Nanobody edits against phosphoribosyl-AMP cyclohydrolase

The target, phosphoribosyl-AMP cyclohydrolase: MKRDYFITLEQKSNNSLLALPEVIEQLAFNEQGLIPVITQDANTQSVLMFAWMNKEALAQTIATQRMTYWSRSRQQLWIKGETSGSWQKLLAMSLDCDGDVILCEVEQQGAACHTGRKSCFYLHVDVDSQHVRITDSNEL

The starting nanobody, numbered sequentially rather than by an antibody scheme: EVQLVESGGGLVQPGRSLTLSCAASGFDEPFLVEGWYRQAPGKQRELVAAIVASIPIYADSVKGRFTISRDNAKNSIYLQMNSLRPEDTALYYCAARFSLNSDYYWGQGTQVTVSS

Co-folded model of the target and the binder:
């Protein structure tokens, strides 16, 4: 059903406008009321982290421009950097073509990862050597 | 010009209820964010409740006690405040904005005082 809505958008011409409340209502939140979020540094274009939002987290992020996620382990909202000061300011938001993933471009203060790394994607997979290397996430 | 006019504040006893209203005029487009902020003496202004692209949100301190709603025909939002506590005493502002990076429009505020 929600995928059917996003399929109808494939035929729309460029610069067509859709009402944001209508599109949000059609987003493919899962059975737990969650949608995945990819958070990307607006300056470097590096992917910083992957997390989850429920509807409340999404609305709070838009209202405050402070990235707010849903912590599955703590079952509560999580305002990124609220205590640590490593906040993320929302600059842009995109939805994937199936309406089941949100991409957020942010201005990142400090480190996105609780380990002190700039990105949570610090476990680099080297398929050819069959190793996983621990990196500082700035080392590609 | 955008105007936001609050009403419904007053003096009430703890445990009682109030409804705040905010009438909005002077615009042709829907707000991205519209809602209520409050400021108690000596404290910073804080979010109480908002409607964001039709999704209601609430501060933790008011969840379960306050309800925000919108009447599209009257271009008005309401804050139903139940089980009021002395710590809810504040100047309550209606606020709204059209886009992610725009400034908020603010009303003049309506005082809510909760005391015995």
């Amino acid at each position: 059903m929600k995928r059917d809505y996003f399929i109808t958008l494939e035929q729309k011409s460029n610069n067509s406008l859709l009402a944001l409340p209508e599109v949000i209502e059609q987003l493919a939140f899962n059975e737990q009321g969650l949608i995945p979020v990819i958070t990307q540094d607006a300056n470097t274009q590096s992917v910083l982290m992957f997390a989850w939002m429920n509807k409340e987290a999404l609305a709070q992020t838009i209202a405050t421009q402070r990235m707010t996620y849903w912590s599955r382990s703590r079952q509560q909202l999580w305002i990124k950097g609220e205590t640590s000061g490593s906040w993320q300011k929302l600059l842009a938001m995109s939805l994937d073509c199936d309406g089941d993933v949100i991409l957020c471009e942010v201005e990142q203060q400090g480190a996105a990862c609780h380990t002190g790394r700039k990105s949570c994607f610090y476990l680099h997979v080297d398929v050819d050597s069959q190793h996983v290397r621990i990196t500082d996430s700035n080392e590609l | 010009e955008v105007q936001l006019v609050e009403s419904g504040g007053g003096l009430v006893q703890p445990g009682r209820s109030l409804t705040l209203s905010c009438a909005a005029s002077g615009f042709d487009e829907p707000f991205l964010v519209e809602g209520w902020y409050r400021q108690a003496p000596g404290k910073q202004r804080e979010l109480v409740a908002a409607i964001v692209a039709s999704i209601p949100i609430y501060a933790d301190s008011v969840k379960g006690r306050f309800t925000i709603s919108r009447d599209n025909a009257k271009n008005s939002i309401y804050l139903q405040m139940n089980s009021l506590r002395p710590e809810d005493t504040a100047l309550y502002y209606c606020a709204a904005r059209f886009s992610l990076n725009s400034d908020y429009y603010w009303g003049q505020g309506t005082q809510v005082t909760v005391s015995s």

All structures and changes in binding described here are computed predictions, unconfirmed by measurement.

1. With the starting nanobody as the template, what do L32N in CDR1 and I57R in CDR2 do? Result: The variant ranks far lower, and the template stays. Binder L32 lay against target I62, and binder I57 against target A59 and Q60, all on a helix. The variant cannot be placed reliably. Polar and charged side chains probably suit these nonpolar contacts poorly, though either edit could be responsible.

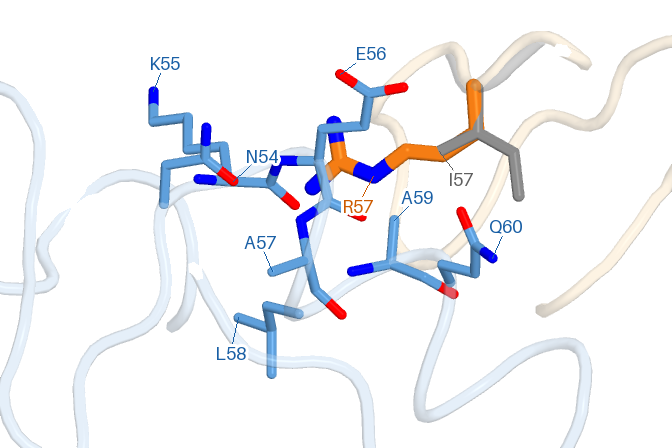
I57R laid onto the earlier design's pose near target E56, A59 and Q60, with the old side chain gray, the new one orange and target residues blue. Throughout, dashed lines are the polar contacts of just the one model drawn; the text goes by what most predictions agree on, which may be fewer bonds.

2. How do the CDR3 edits R97F and L100M fare? Result: Predicted affinity is lower, so neither is kept. Binder R97 hydrogen-bonded to target Q65 and the backbone of I62 and A63, whereas phenylalanine, with no side-chain donor, only grazes the latter two. Binder M100 retains leucine's backbone bond to target Q65 and contact with L90, but not its packing against I62 and Q65. Either loss could matter.

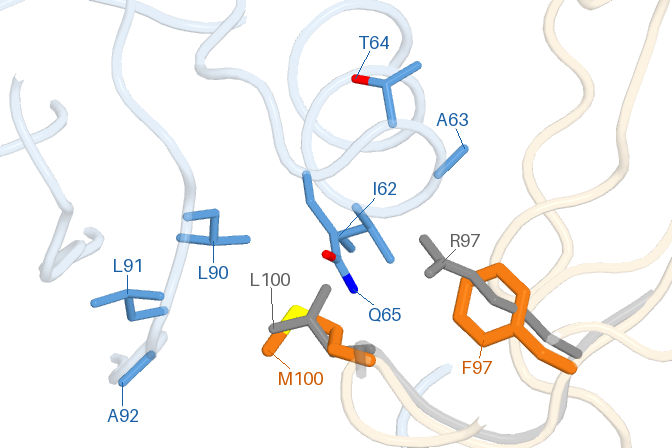
R97F and L100M with target I62, A63, Q65 and L90.

3. What follows from D28T in CDR1 and S99G in CDR3? Result: The variant ranks higher and becomes the template. Neither position touches the target steadily before or after, and binder R97 loses its hydrogen bond to target Q65. The contacts do not explain the gain.

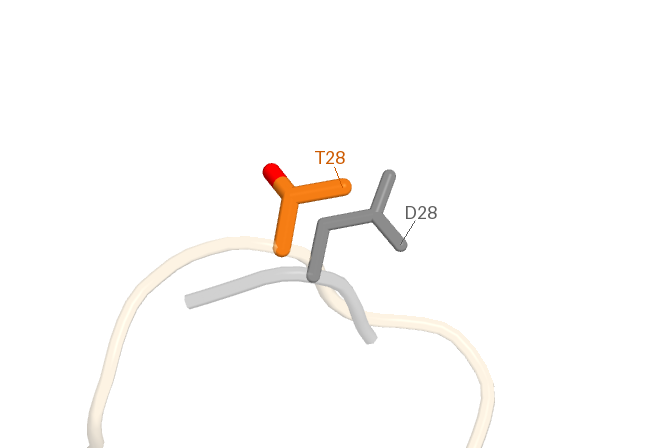
D28T, with no target residue close enough to draw.

4. What happens with I55D in CDR2 and R97Q? Result: The pair is predicted to weaken binding greatly and is dropped. Binder I55 rested on target I24, K55 and A59, while binder R97 bonded to the backbone of target I62 and A63. No dependable pose emerges. A carboxylate may be costly in that largely nonpolar patch, and glutamine may be too short to replace arginine.

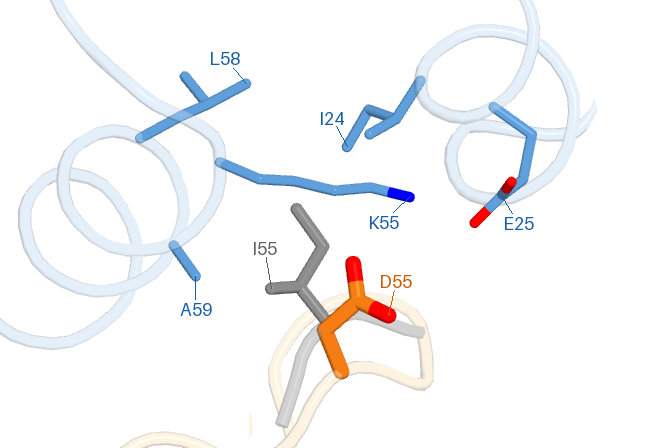
I55D with target I24, E25, K55 and A59.

5. How does R97I with L100D compare with the template? Result: It ranks lower and is set aside. Binder R97's bonds to the target backbone vanish, as does binder L100's packing against target I62, Q65 and L90. Neither replacement makes a lasting contact. Elsewhere, binder S54 and I55 gain contacts while I57 and N101 lose theirs, suggesting that the nanobody shifts as CDR3 lets go.

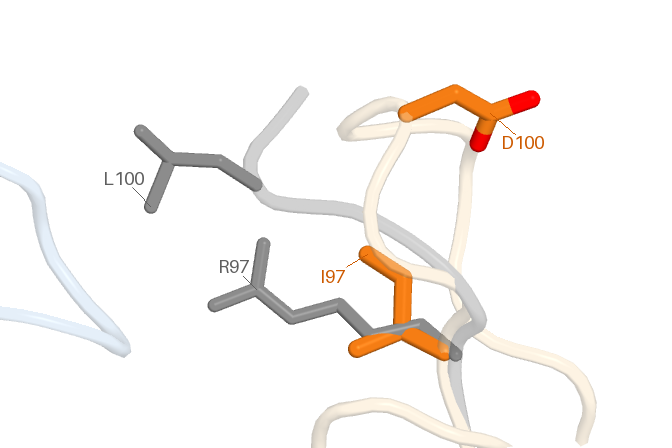
R97I and L100D, with the old binder laid onto the new pose and no target residue near enough to draw.

6. What is the effect of N101L in CDR3? Result: Predicted affinity is higher, and the edit joins the template. Asparagine hydrogen-bonded to target Q65, whereas leucine packs against Q65 and the strand residue L91. Nonpolar contact may be worth more here than a hydrogen bond that water can also supply. Binder L32 also gains target L20 and P21, binder A53 trades target L20 for I24, and binder L100 leaves target Q65.

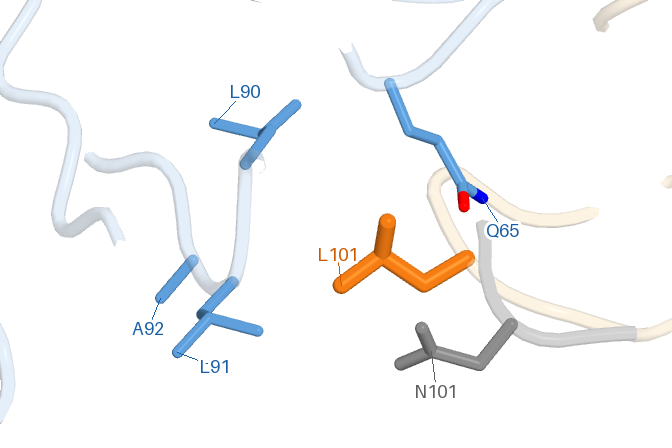
N101L with target Q65, L90, L91 and A92.

7. What comes of shortening two CDR2 side chains with I55V and I57V? Result: Together they are predicted to strengthen binding, and both enter the template. Binder V55 keeps target K55 and A59, while binder position 57 moves from target E56 and A59 to A59 and Q60. Target A63 gains contact with binder V52 and loses a backbone bond to binder Y104. The smaller side chains may seat CDR2 better on the helix, but neither edit can be credited alone.

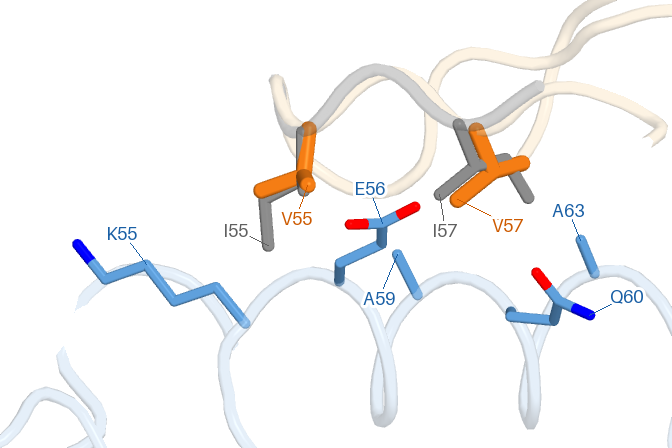
I55V and I57V with target K55, E56, A59 and Q60.

8. Does adding a hydroxyl through V55T change the ranking? Result: It is about the same, and the template keeps valine. Threonine has a similar shape and sits against the same target residues, K55 and A59, which may explain the tolerance. New contacts from binder A53 and S54 to target E25 bring no clear benefit.

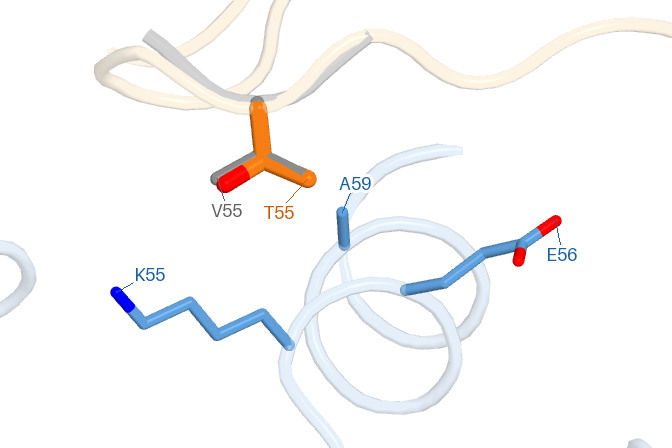
V55T with target K55, E56 and A59.

9. What does Y58V in CDR2 do? Result: Predicted affinity is essentially unchanged, and the edit is not kept. Although next to binder V57, neither tyrosine nor valine engages the target steadily, so the ring appears dispensable.

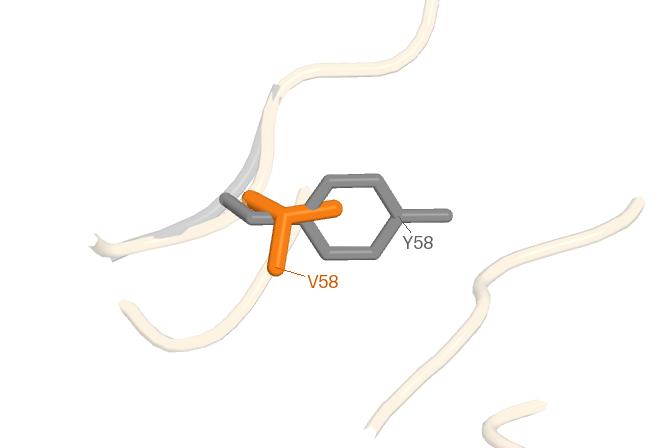
Y58V, with no target residue near enough to show.

10. How do P30F in CDR1 and V55R fare together? Result: The variant ranks far lower and is discarded. Binder P30 touched target P21, and binder V55 lay against target K55 and A59. The variant has no trustworthy pose. A long, positive arginine beside the target's lysine is a plausible cause, though the bulky phenylalanine may contribute.

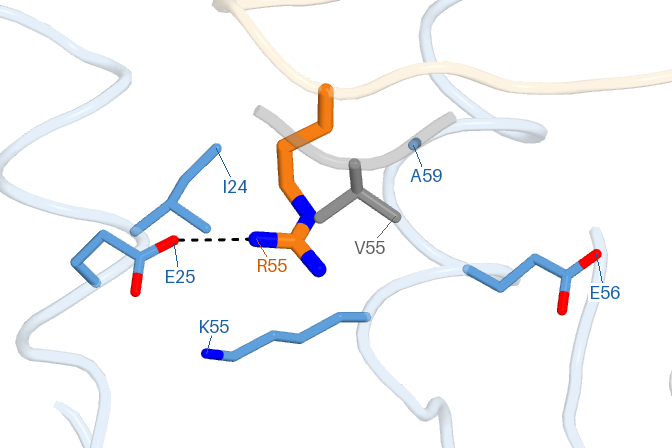
V55R with target I24, E25, K55, E56 and A59.

11. What about V33E in CDR1 with R97F? Result: Predicted affinity is far lower, and the template stands. Binder V33 just brushed target I62, whose backbone accepted a hydrogen bond from binder R97. The complex cannot be modelled with confidence. Placing a charge by that isoleucine and removing the donor could both do harm.

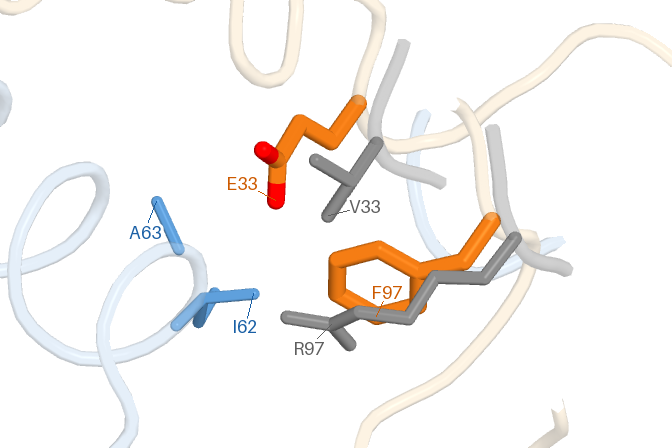
V33E and R97F with target I62 and A63.

12. Where does F31P in CDR1 rank? Result: It ranks lower and is not carried forward. Phenylalanine made glancing contact with target P21, and proline has no steady partner. Binder V33, Y37 and R97 gain contacts with target A63, so the contacts alone do not account for the decline. Proline may constrain the loop unfavorably.

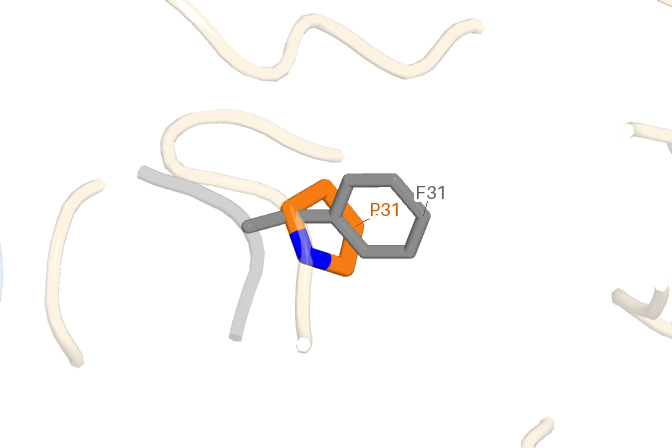
F31P, with no target residue within drawing range.

13. What does one extra carbon do in V33I? Result: It is predicted to weaken binding greatly, so valine stays. Valine only skimmed target I62, while isoleucine presses against I62 and A63. Added contact does not itself explain the loss, but there may be too little room here for a larger side chain.

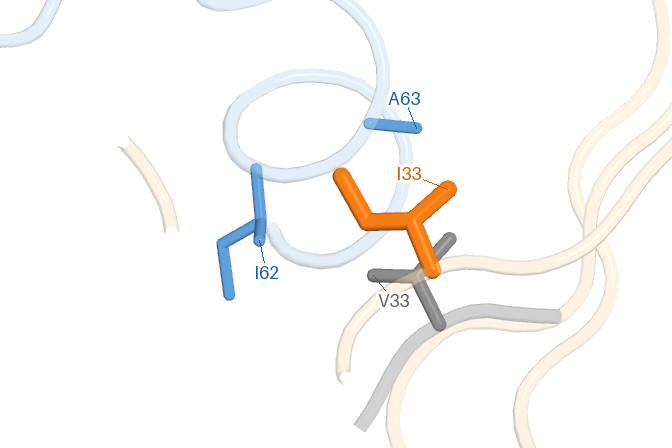
V33I with target I62 and A63.

14. How does Y104T in CDR3 compare? Result: Predicted affinity is lower, and tyrosine is retained. Its light touch on target A63 disappears with threonine. Binder V33 and Y37 pick up target A63, and binder R97 meets target Q65, without making up the difference. The ring may help support CDR3, although the contacts leave the cause open.

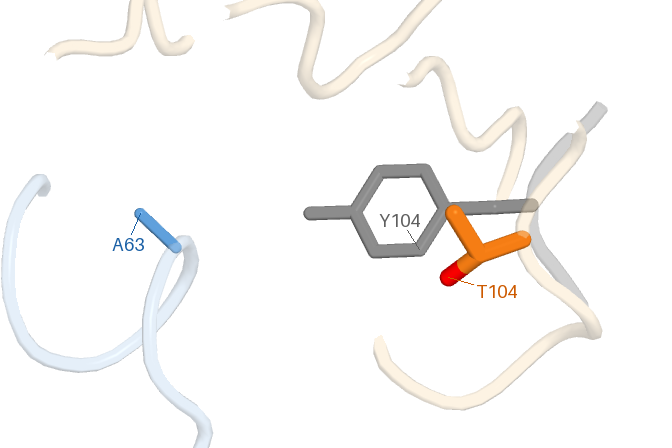
Y104T with target A63.

15. What happens when Y58T accompanies R97P? Result: The variant ranks far lower, and both edits are dropped. Binder position 58 still makes no steady contact, while P97 loses arginine's bond to the backbone of target I62. Binder S54's bond to target E25 and binder L100's contact with target M93 also go. Since valine was tolerated at 58, proline is the likelier cause, perhaps by distorting CDR3.

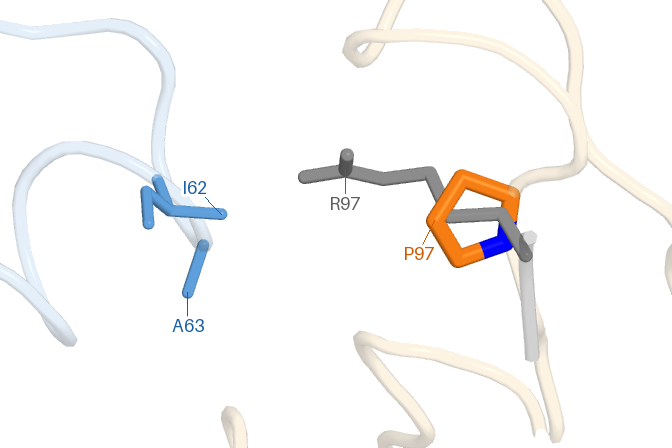
R97P with target I62 and A63.

16. What is the effect of P30I? Result: The variant ranks about level with the template, which keeps proline. Isoleucine rests on target P21 just as proline did, suggesting that this nonpolar contact does not require the binder's rigid ring.

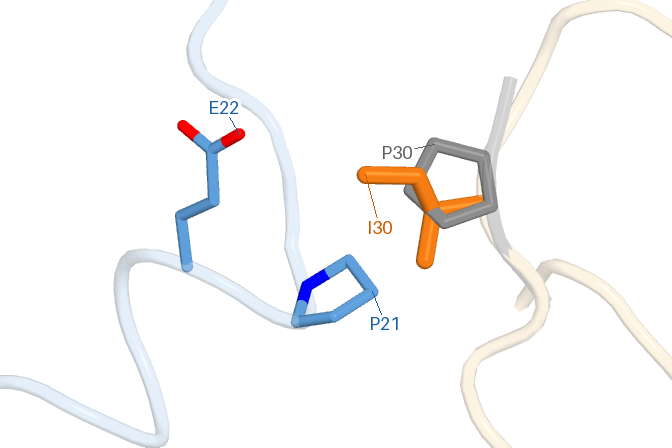
P30I with target P21 and E22.

17. How do V55E and L100Y fare? Result: They are predicted to weaken binding and are not adopted. Binder E55 keeps target K55 and A59 and adds E56, bringing like charges together. Binder Y100 keeps target I62, L90 and M93, adds L20 and A92, and hydrogen-bonds to the M93 backbone. Binder L101 gains target L90, but binder L32 loses target I62. Repulsion or crowding by the ring may outweigh the added contacts.

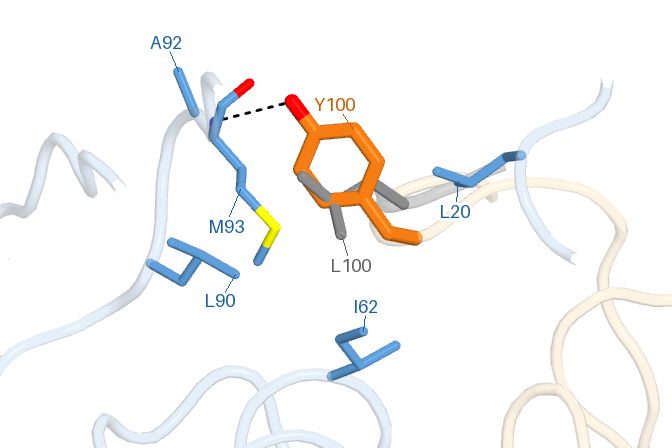
L100Y with target L20, I62, L90, A92 and M93.

The best design is the template from trial 7, carrying D28T, I55V, I57V, S99G and N101L. It ranks far higher than the start, and its interface is predicted with confidence.

Its sequence: EVQLVESGGGLVQPGRSLTLSCAASGFTEPFLVEGWYRQAPGKQRELVAAIVASVPVYADSVKGRFTISRDNAKNSIYLQMNSLRPEDTALYYCAARFGLLSDYYWGQGTQVTVSS

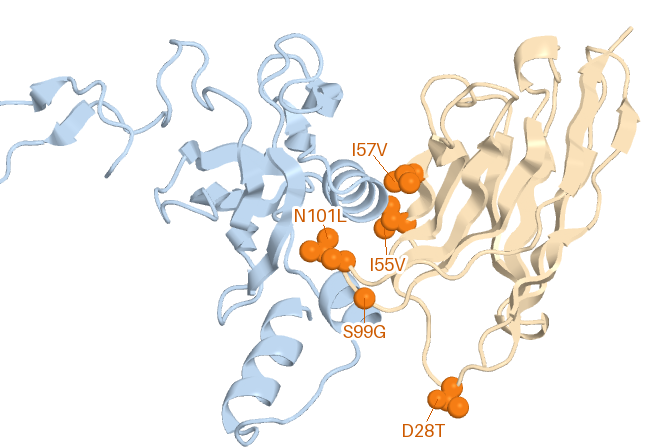
The whole final complex, with the target pale blue, the binder pale orange and side chains that differ from the start as orange spheres.

The predictions favor a binder that covers the target's helical A59, I62 and A63 with modest nonpolar side chains, supplied by binder L32, V52, V55 and V57. Binder P30, L32 and A53 extend this surface over target L20, P21 and I24. Leucines at binder 100 and 101 reach target strand residues L90, L91 and M93, with leucine preferred to asparagine at 101. Polar links complete the interface: binder R97 to the backbone of target I62, binder S54 to target E25, and a salt bridge from framework K63 to target E56.

On the binder, the predictions also favor keeping F31, V33 and Y104 despite their light contacts, and the T28 and G99 pair despite having no steady ones. They tolerate isoleucine at 30, threonine at 55 and valine at 58, but argue against enlarging 33. Replacing R97 or L100, making 32 polar and putting a charge at 55 or 57 also look unfavorable, although that evidence comes only from paired edits.